# Building a binder for the strand face of an ATP synthase domain

One lysine stands out on this target. The site is a run of strands and loops made mostly of greasy and uncharged polar residues, and in the middle of it sits a single side chain with a full positive charge. The protein is the delta/epsilon subunit N-terminal domain of an ATP synthase F1 complex from Termititenax.

Target sequence: MKCTLVSATEQQIETEITGIFVQAVNGELGVLTGHQPLIAKLKDNSAVRLETAAPAPKIYTVGANSFLQFAGGAAVILTQSFALKVQ

The lysine is K41. Near it lie I39, A40 and F67, with Q69 and L78 on neighboring strands. Loops at the rim add N26, H35, Q36 and N65.

The binder is a 93-residue minibinder with helices and three strands.

Starting design: MSVEDARKELVEALRKVPDDESYSYDPEVQAAARAEAEAIARERGLVPNVLAAGVEQDPDDPNVLDLFFWAQKKDGSYEAFDHEFDEDGNSLQ

Predicted complex (target, then binder):
């Protein structure tokens, strides 16, 4: 599946994602292919873990006013800022 | 649809969500939030393509609801929107 991270100044598209794990304000949640549609607010300064077929996941830190939308088999993460955690 | 009409539909959709269920999974709430977000974008002269429209209850104040969305501007960049309202649909700003 595809996950797109979007802020006011930049956009990053991640493809071939097998799982998305976020820290929603009401608890941690994971999204796999086939998950029902959802829109959730994420905790400020929280981690977004993107798993792929590769053993090492991609981890982003998202800033304030962060949201996950999952619909149509694709995810969009909207935030004031995001940064890929190295490694 | 006008922003006012869309807000009324959103409030009606929110009232149908059972107390033990989340707005995050409710398709009627998602659709109504998107309709209001699109109406706001049209009033502001933005591209009528909105992202991630939804409603969340303020975790610190249960009487505050937050309509959030992102809209694309004509130059291709995105702008975030955040509109607070009460359970009757009245704007709080």
């Amino acid at each position: 599946m595809k996950c797109t991270l979007v802020s006011a100044t930049e956009q990053q598209i991640e493809t071939e994602i097998t799982g998305i794990f976020v820290q929603a304000v009401n608890g941690e949640l994971g999204v796999l292919t086939g998950h029902q549609p959802l829109i959730a607010k994420l905790k400020d300064n929280s981690a977004v873990r993107l798993e792929t077929a590769a053993p090492a996941p991609k981890i982003y830190t998202v800033g304030a006013n962060s949201f996950l939308q999952f619909a149509g088999g694709a995810a969009v993460i909207l935030t004031q800022s995001f940064a890929l955690k190295v490694q | 649809m006008s922003v006012e009409d869309a807000r009324k539909e959103l409030v009606e959709a929110l009232r149908k969500v059972p107390d033990d269920e989340s707005y995050s999974y409710d398709p009627e709430v998602q659709a109504a939030a998107r309709a209001e977000a699109e109406a706001i974008a049209r009033e502001r002269g933005l591209v009528p393509n909105v992202l991630a429209a939804g409603v969340e209850q303020d975790p610190d104040d249960p009487n505050v609801l937050d309509l959030f969305f992102w809209a694309q501007k004509k130059d291709g960049s995105y702008e975030a929107f955040d509109h607070e309202f009460d359970e009757d649909g009245n704007s709080l700003q």

Nothing here was tested at the bench: the structures and the effects on binding are all a model's predictions. The model also could not settle how the starting design sits on the target, so its contacts are unknown.

## Strand 3, the Y25 loop and strand 1

The first mutant carried S to G at position 77, on the binder's strand 3. What S77 touched was unclear. Under this swap, predicted affinity for the target held steady, and the working design stayed as it was. G77 made no lasting contact with the target, and trading one tiny residue for another probably changed little.

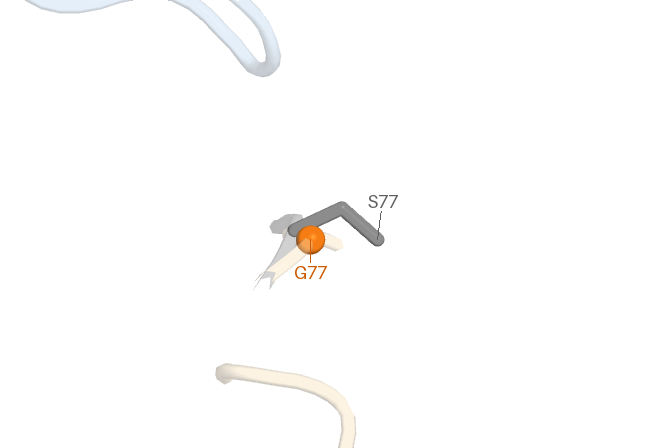
S to G at position 77, with the old side chain in gray and the new one in orange; no target residue (blue) is close enough to be drawn. In every panel, a dashed line is a polar contact in that particular model; the discussion ignores those that don't recur across predictions.

Another mutant paired Y to Q at position 25, in a loop, with E to I at position 56, on strand 1. Neither old residue had a dependable contact to report. The double mutant was predicted to bind the target less tightly than the working design, which was kept. The new pose was unclear too, so the contacts cannot explain the drop or divide the blame.

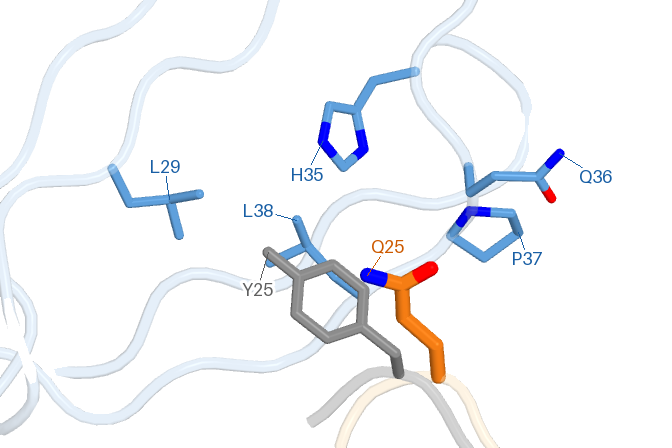
Y to Q at position 25, near the target's H35, Q36 and L38.

Strand 1 then took two swaps at once, L to Y at position 51 and A to Q at position 53, again from uncertain contacts. With both in place, the binder was expected to bind the target less readily, and the working design was unchanged. Both new side chains are larger and more polar, which may suit this strand poorly, though no reliable pose backs that up.

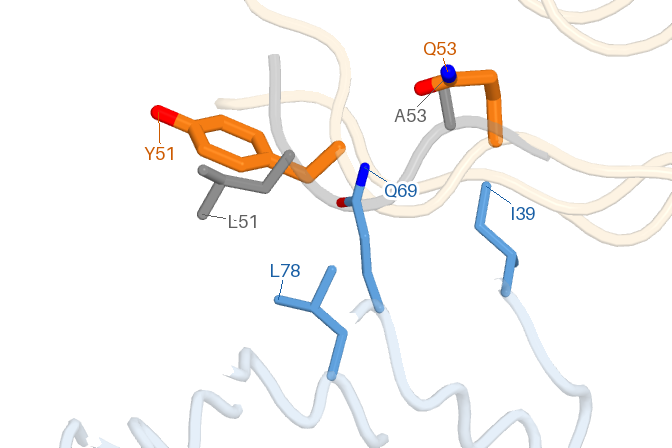
L to Y at position 51 and A to Q at position 53, near the target's I39, Q69 and L78.

A to L at position 53 was tried alone, with the old contacts still unresolved. Predicted affinity went down, and the swap was dropped. Leucine is greasy like alanine but bulkier, so size is a plausible problem here.

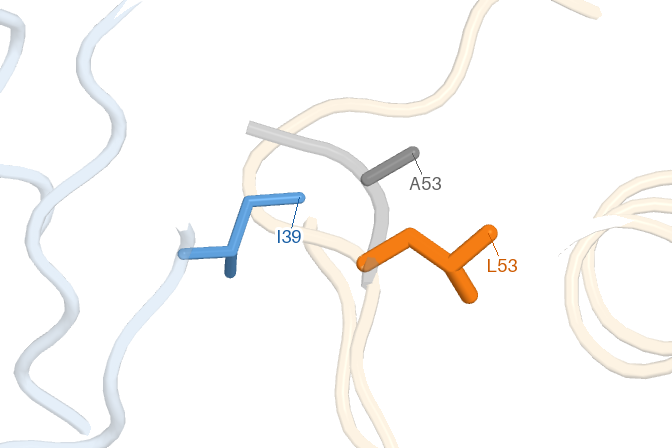
A to L at position 53, near the target's I39.

E to D at position 56 was also made alone, and what E56 touched was equally unclear. This mutant was predicted to bind less tightly than the working design, which carried on without it. Aspartate keeps the negative charge on a shorter side chain, so reach may matter, but the pose was too uncertain to show it.

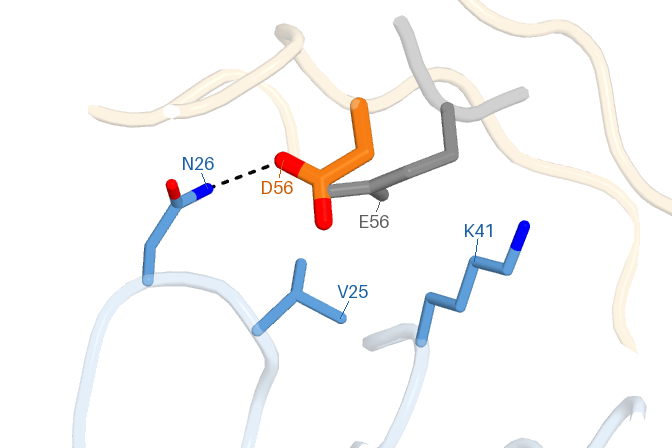
E to D at position 56, near the target's V25, N26 and K41.

## The S22 loop and the far end of strand 3

This mutant joined S to R at position 22, in a loop, with Y to F at position 78, on strand 3. Neither starting residue had a trustworthy contact. With the two swaps, the binder was predicted to bind the target more readily, and both were carried forward. R22 now lightly brushed the target's loop from A24 to L29, while F78 grazed S7 and A8. Arginine's longer side chain may help it reach that loop, but the pair was never split, so neither swap can claim the gain.

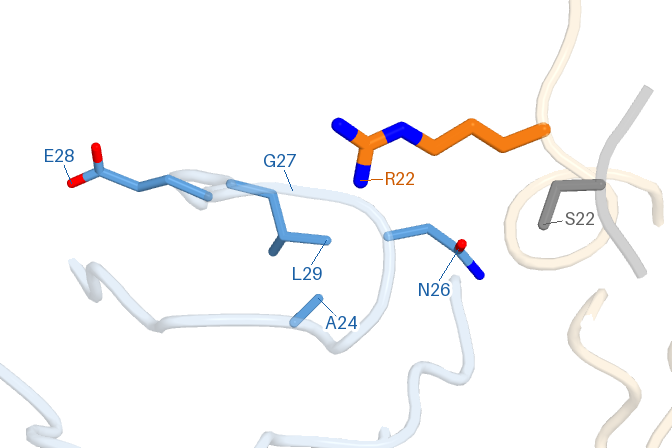
S to R at position 22, near the target's N26, E28 and L29.

## Strand 1 against L78

L to F at position 51 came together with A to L at position 52. In the working design, L51 packed against the target's L78, and A52 lightly touched Q69 and L78. Predicted affinity went down sharply, and the working design kept L51 and A52. The model no longer gave a dependable pose for either new residue. Both swaps add bulk, which this contact may not have room for.

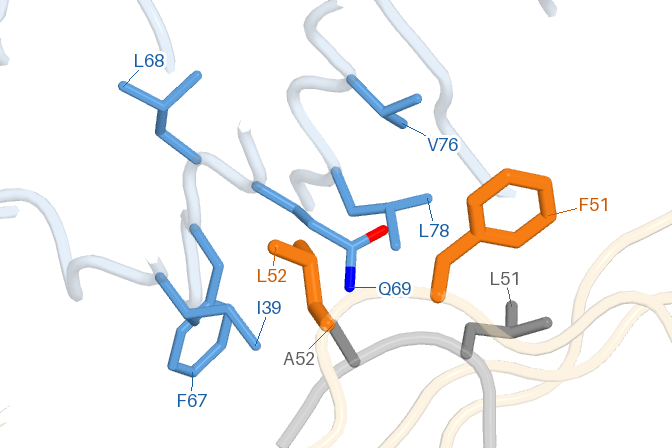
L to F at position 51 and A to L at position 52, near the target's Q69 and L78.

## Strand 2 along N65, F67 and T79

The next mutant combined D to E at position 5, on helix 1, with W to M at position 70, on strand 2. D5 touched nothing on the target. W70 packed against N65, F67, L78 and T79, and its side chain hydrogen-bonded to the backbone of N65. This double mutant was predicted to bind the target far more tightly than the working design, and it took that place.

E5 still touched nothing. M70 kept its packing on N65, F67 and T79 but gave up the hydrogen bond. Elsewhere, F78 settled more firmly against S7 and A8, and its backbone hydrogen-bonded to Q80, while S24 lost its packing on A40 and E56 its packing on V25. Methionine is slimmer than tryptophan, which may have let the neighboring strand sit closer. The contacts point to position 70, but the swaps were not tested apart.

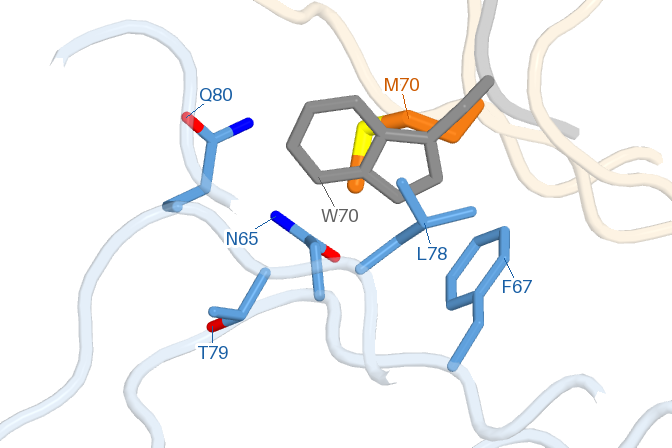
W to M at position 70, near the target's N65, F67 and L78.

## The position 25 loop and the middle of strand 1

Y to E at position 25 was paired with A to S at position 52. Y25 had packed on the target's H35, Q36 and L38, and A52 had lightly touched F67, Q69 and L78. With these swaps the binder was predicted to bind the target more readily, and both were kept. E25 still packed on H35 and Q36 and added a hydrogen bond to Q36. S52 formed one to Q69, and M70 now also packed on L78. Two polar side chains finding polar partners is a likely reason, shared between the swaps.

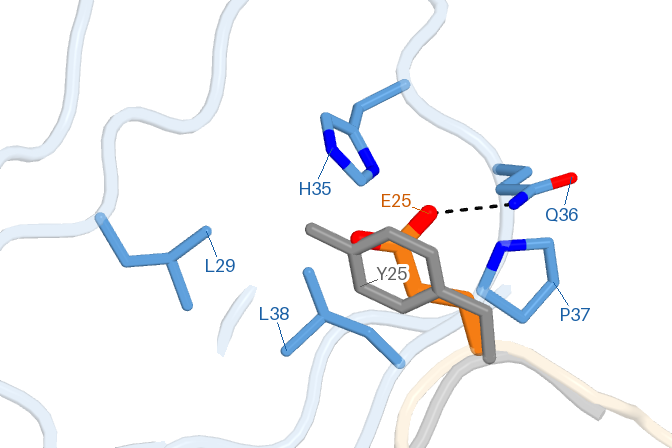
Y to E at position 25, near the target's H35, Q36 and L38.

Another mutant changed Q to I at position 30, on helix 2, and S to F at position 52. Q30's side chain hydrogen-bonded to the backbone of P37 and packed on I39, while S52 held its hydrogen bond to Q69. Predicted affinity fell steeply, and both old residues stayed. No reliable pose emerged for I30 or F52. Neither new side chain can form hydrogen bonds, so losing those two may be part of the cost.

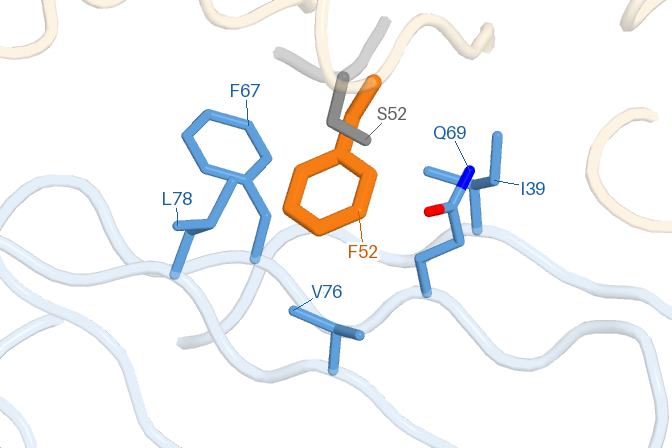
S to F at position 52, near the target's F67, Q69 and L78.

## Strand 2 behind F67

F to L at position 69 was a single swap. F69 made only a light contact with the target's F67. The mutant was predicted to bind the target far less tightly than the working design, which kept its phenylalanine. L69 made the same light contact, so the interface does not explain the size of the loss.

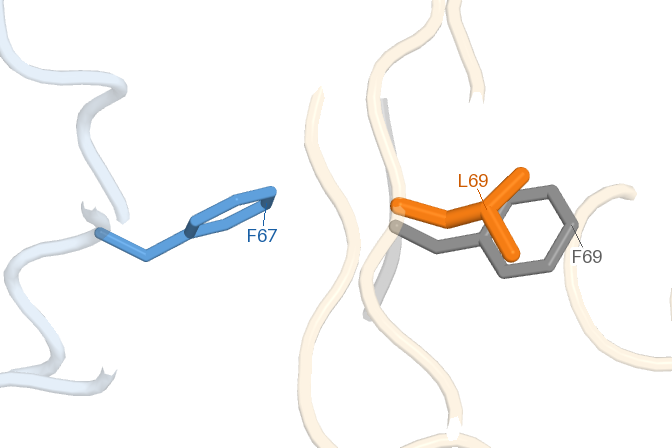
F to L at position 69, near the target's F67.

One position along, A to L at position 71 was also made alone. A71 touched nothing on the target. With this swap the binder was expected to bind more readily, and L71 joined the working design. It touched nothing either. Any benefit may come through the binder's own fold, but the contacts cannot confirm that.

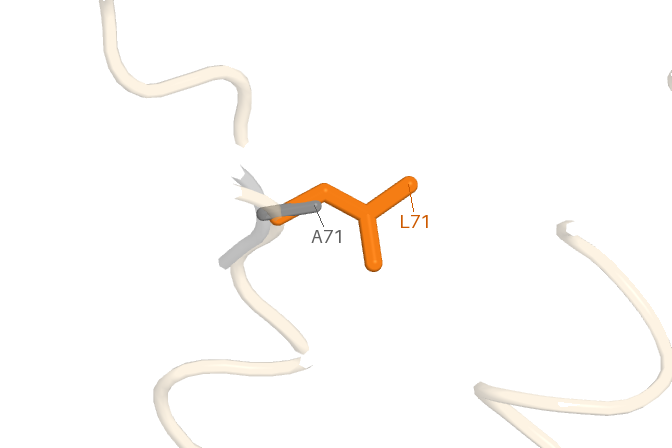
A to L at position 71; no target residue is close enough to be drawn.

## H35, Q36 and N26

Position 25 was tested again, now from E to L. E25 packed on H35 and Q36 and hydrogen-bonded to Q36. Under this swap, predicted affinity went down, and E25 was retained. L25 packed on Q36 and L38 instead, losing H35 and the hydrogen bond. Nearby, Q57's backbone gained a hydrogen bond to N26, while P59 lost its packing there. Leucine's side chain cannot hydrogen-bond to Q36, which probably outweighed its new greasy contact.

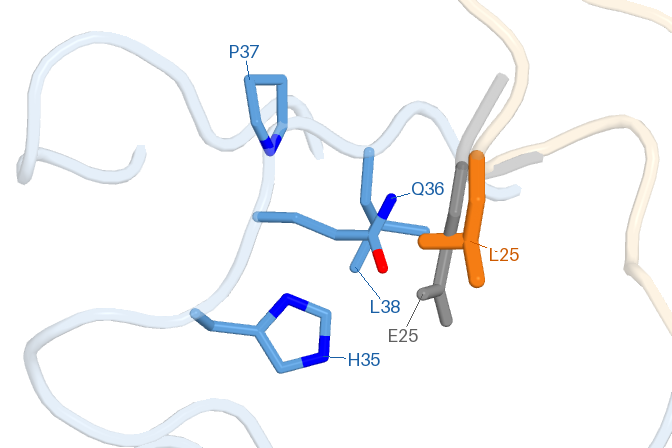
E to L at position 25, near the target's H35, Q36 and L38.

On strand 1, A to L at position 53 was combined with E to I at position 56. A53 lightly touched I39, and E56 packed on N26 and hydrogen-bonded to it. The pair was predicted to bind the target far less tightly than the working design, which was left alone. Neither new residue had a dependable pose. Isoleucine cannot replace E56's hydrogen bond, a likely part of the loss, though L53 may have added to it.

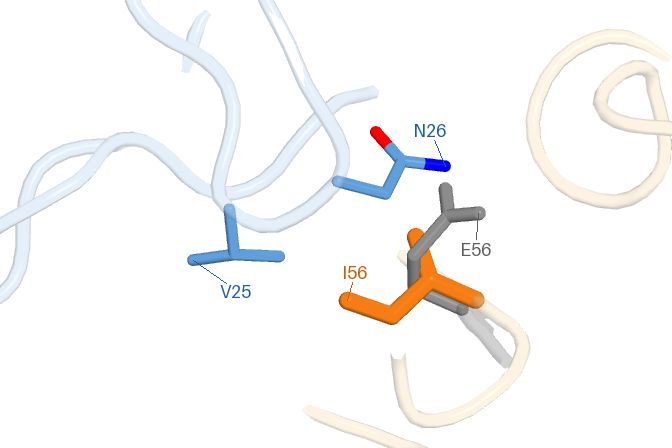
E to I at position 56, laid onto the earlier design's pose, near the target's V25 and N26.

## K41 and its neighbors

This mutant swapped F to R at position 69 and D to E at position 82, on strand 3. F69 lightly touched F67, and D82 formed a salt bridge with K41. With both changes, the binder was predicted to bind the target much less readily, and neither was adopted. The new pose was unclear. Glutamate keeps the negative charge that K41 favors, so the charged arginine beside F67 may be the larger problem, but the two were not separated.

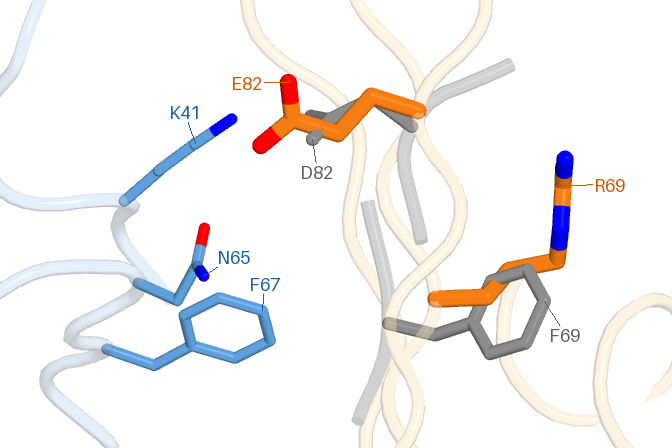
F to R at position 69 and D to E at position 82, laid onto the earlier design's pose, near the target's K41 and F67.

G to W at position 54, on strand 1, was joined with S to M at position 77. G54 lightly touched I39, and S77 lightly touched A8. Predicted affinity dropped sharply, and the working design kept both small residues. The model gave no reliable placement for W54 or M77. Both are far bulkier than what they replaced, and crowding is a reasonable guess.

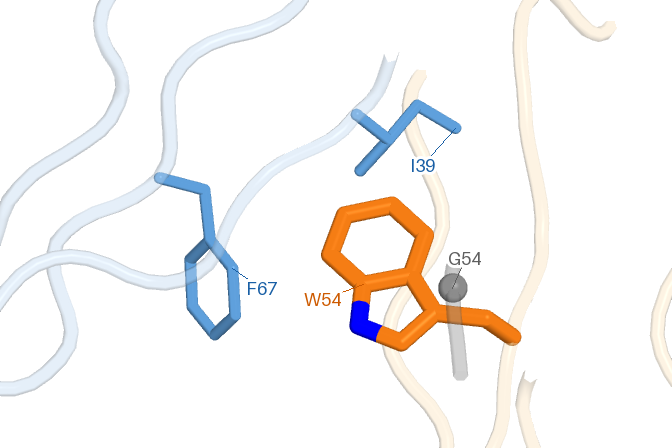
G to W at position 54, near the target's I39 and F67.

## The final design

The best design overall was the one carrying L71, with all the earlier kept swaps: E5, R22, E25, S52, M70 and F78.

Final design: MSVEEARKELVEALRKVPDDERYSEDPEVQAAARAEAEAIARERGLVPNVLSAGVEQDPDDPNVLDLFFMLQKKDGSFEAFDHEFDEDGNSLQ

It was predicted to bind far more tightly than the starting design, and the model was now confident of its pose. D66 and D82 both formed salt bridges with K41, and F68 packed across I39, A40, K41 and F67.

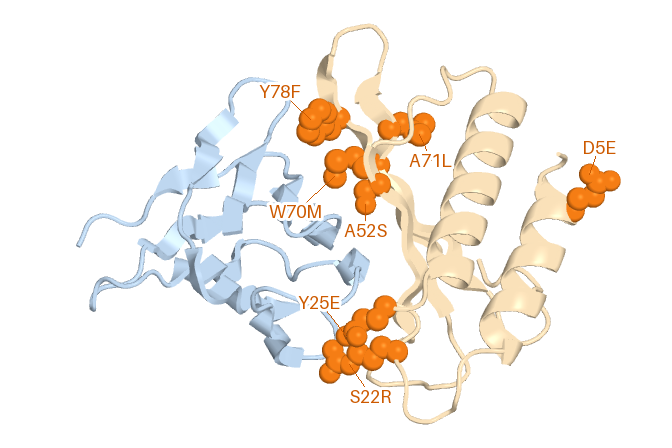
The whole final complex, with the target in pale blue, the binder in pale orange and the side chains that differ from the start as orange spheres.

## What this target wants from a binder

The predictions favor negative charge facing K41, supplied here by D66 and D82. Around it they favor greasy side chains: F68 over I39 to F67, L51 against L78, M70 against F67 and L78, and F78 against V6, S7 and A8.

The rim and the middle of the site call for polar partners: E25 for Q36, E56 for N26 and S52 for Q69. At position 25, leucine alone was predicted to be worse, as was glutamine in a pair. At position 56, even the shorter aspartate lost ground. Q30 also looks worth keeping, though its only replacement came with another swap.

Bulk on strand 1 is best avoided. Leucine at position 53 was predicted to hurt by itself, and larger residues at 51, 52 and 54 fared badly, though always alongside a second swap. Position 77 tolerated glycine, while methionine there was tried only with W54.

Finally, F69 deserves protection and L71 a place, even though their contacts with the target do not explain why.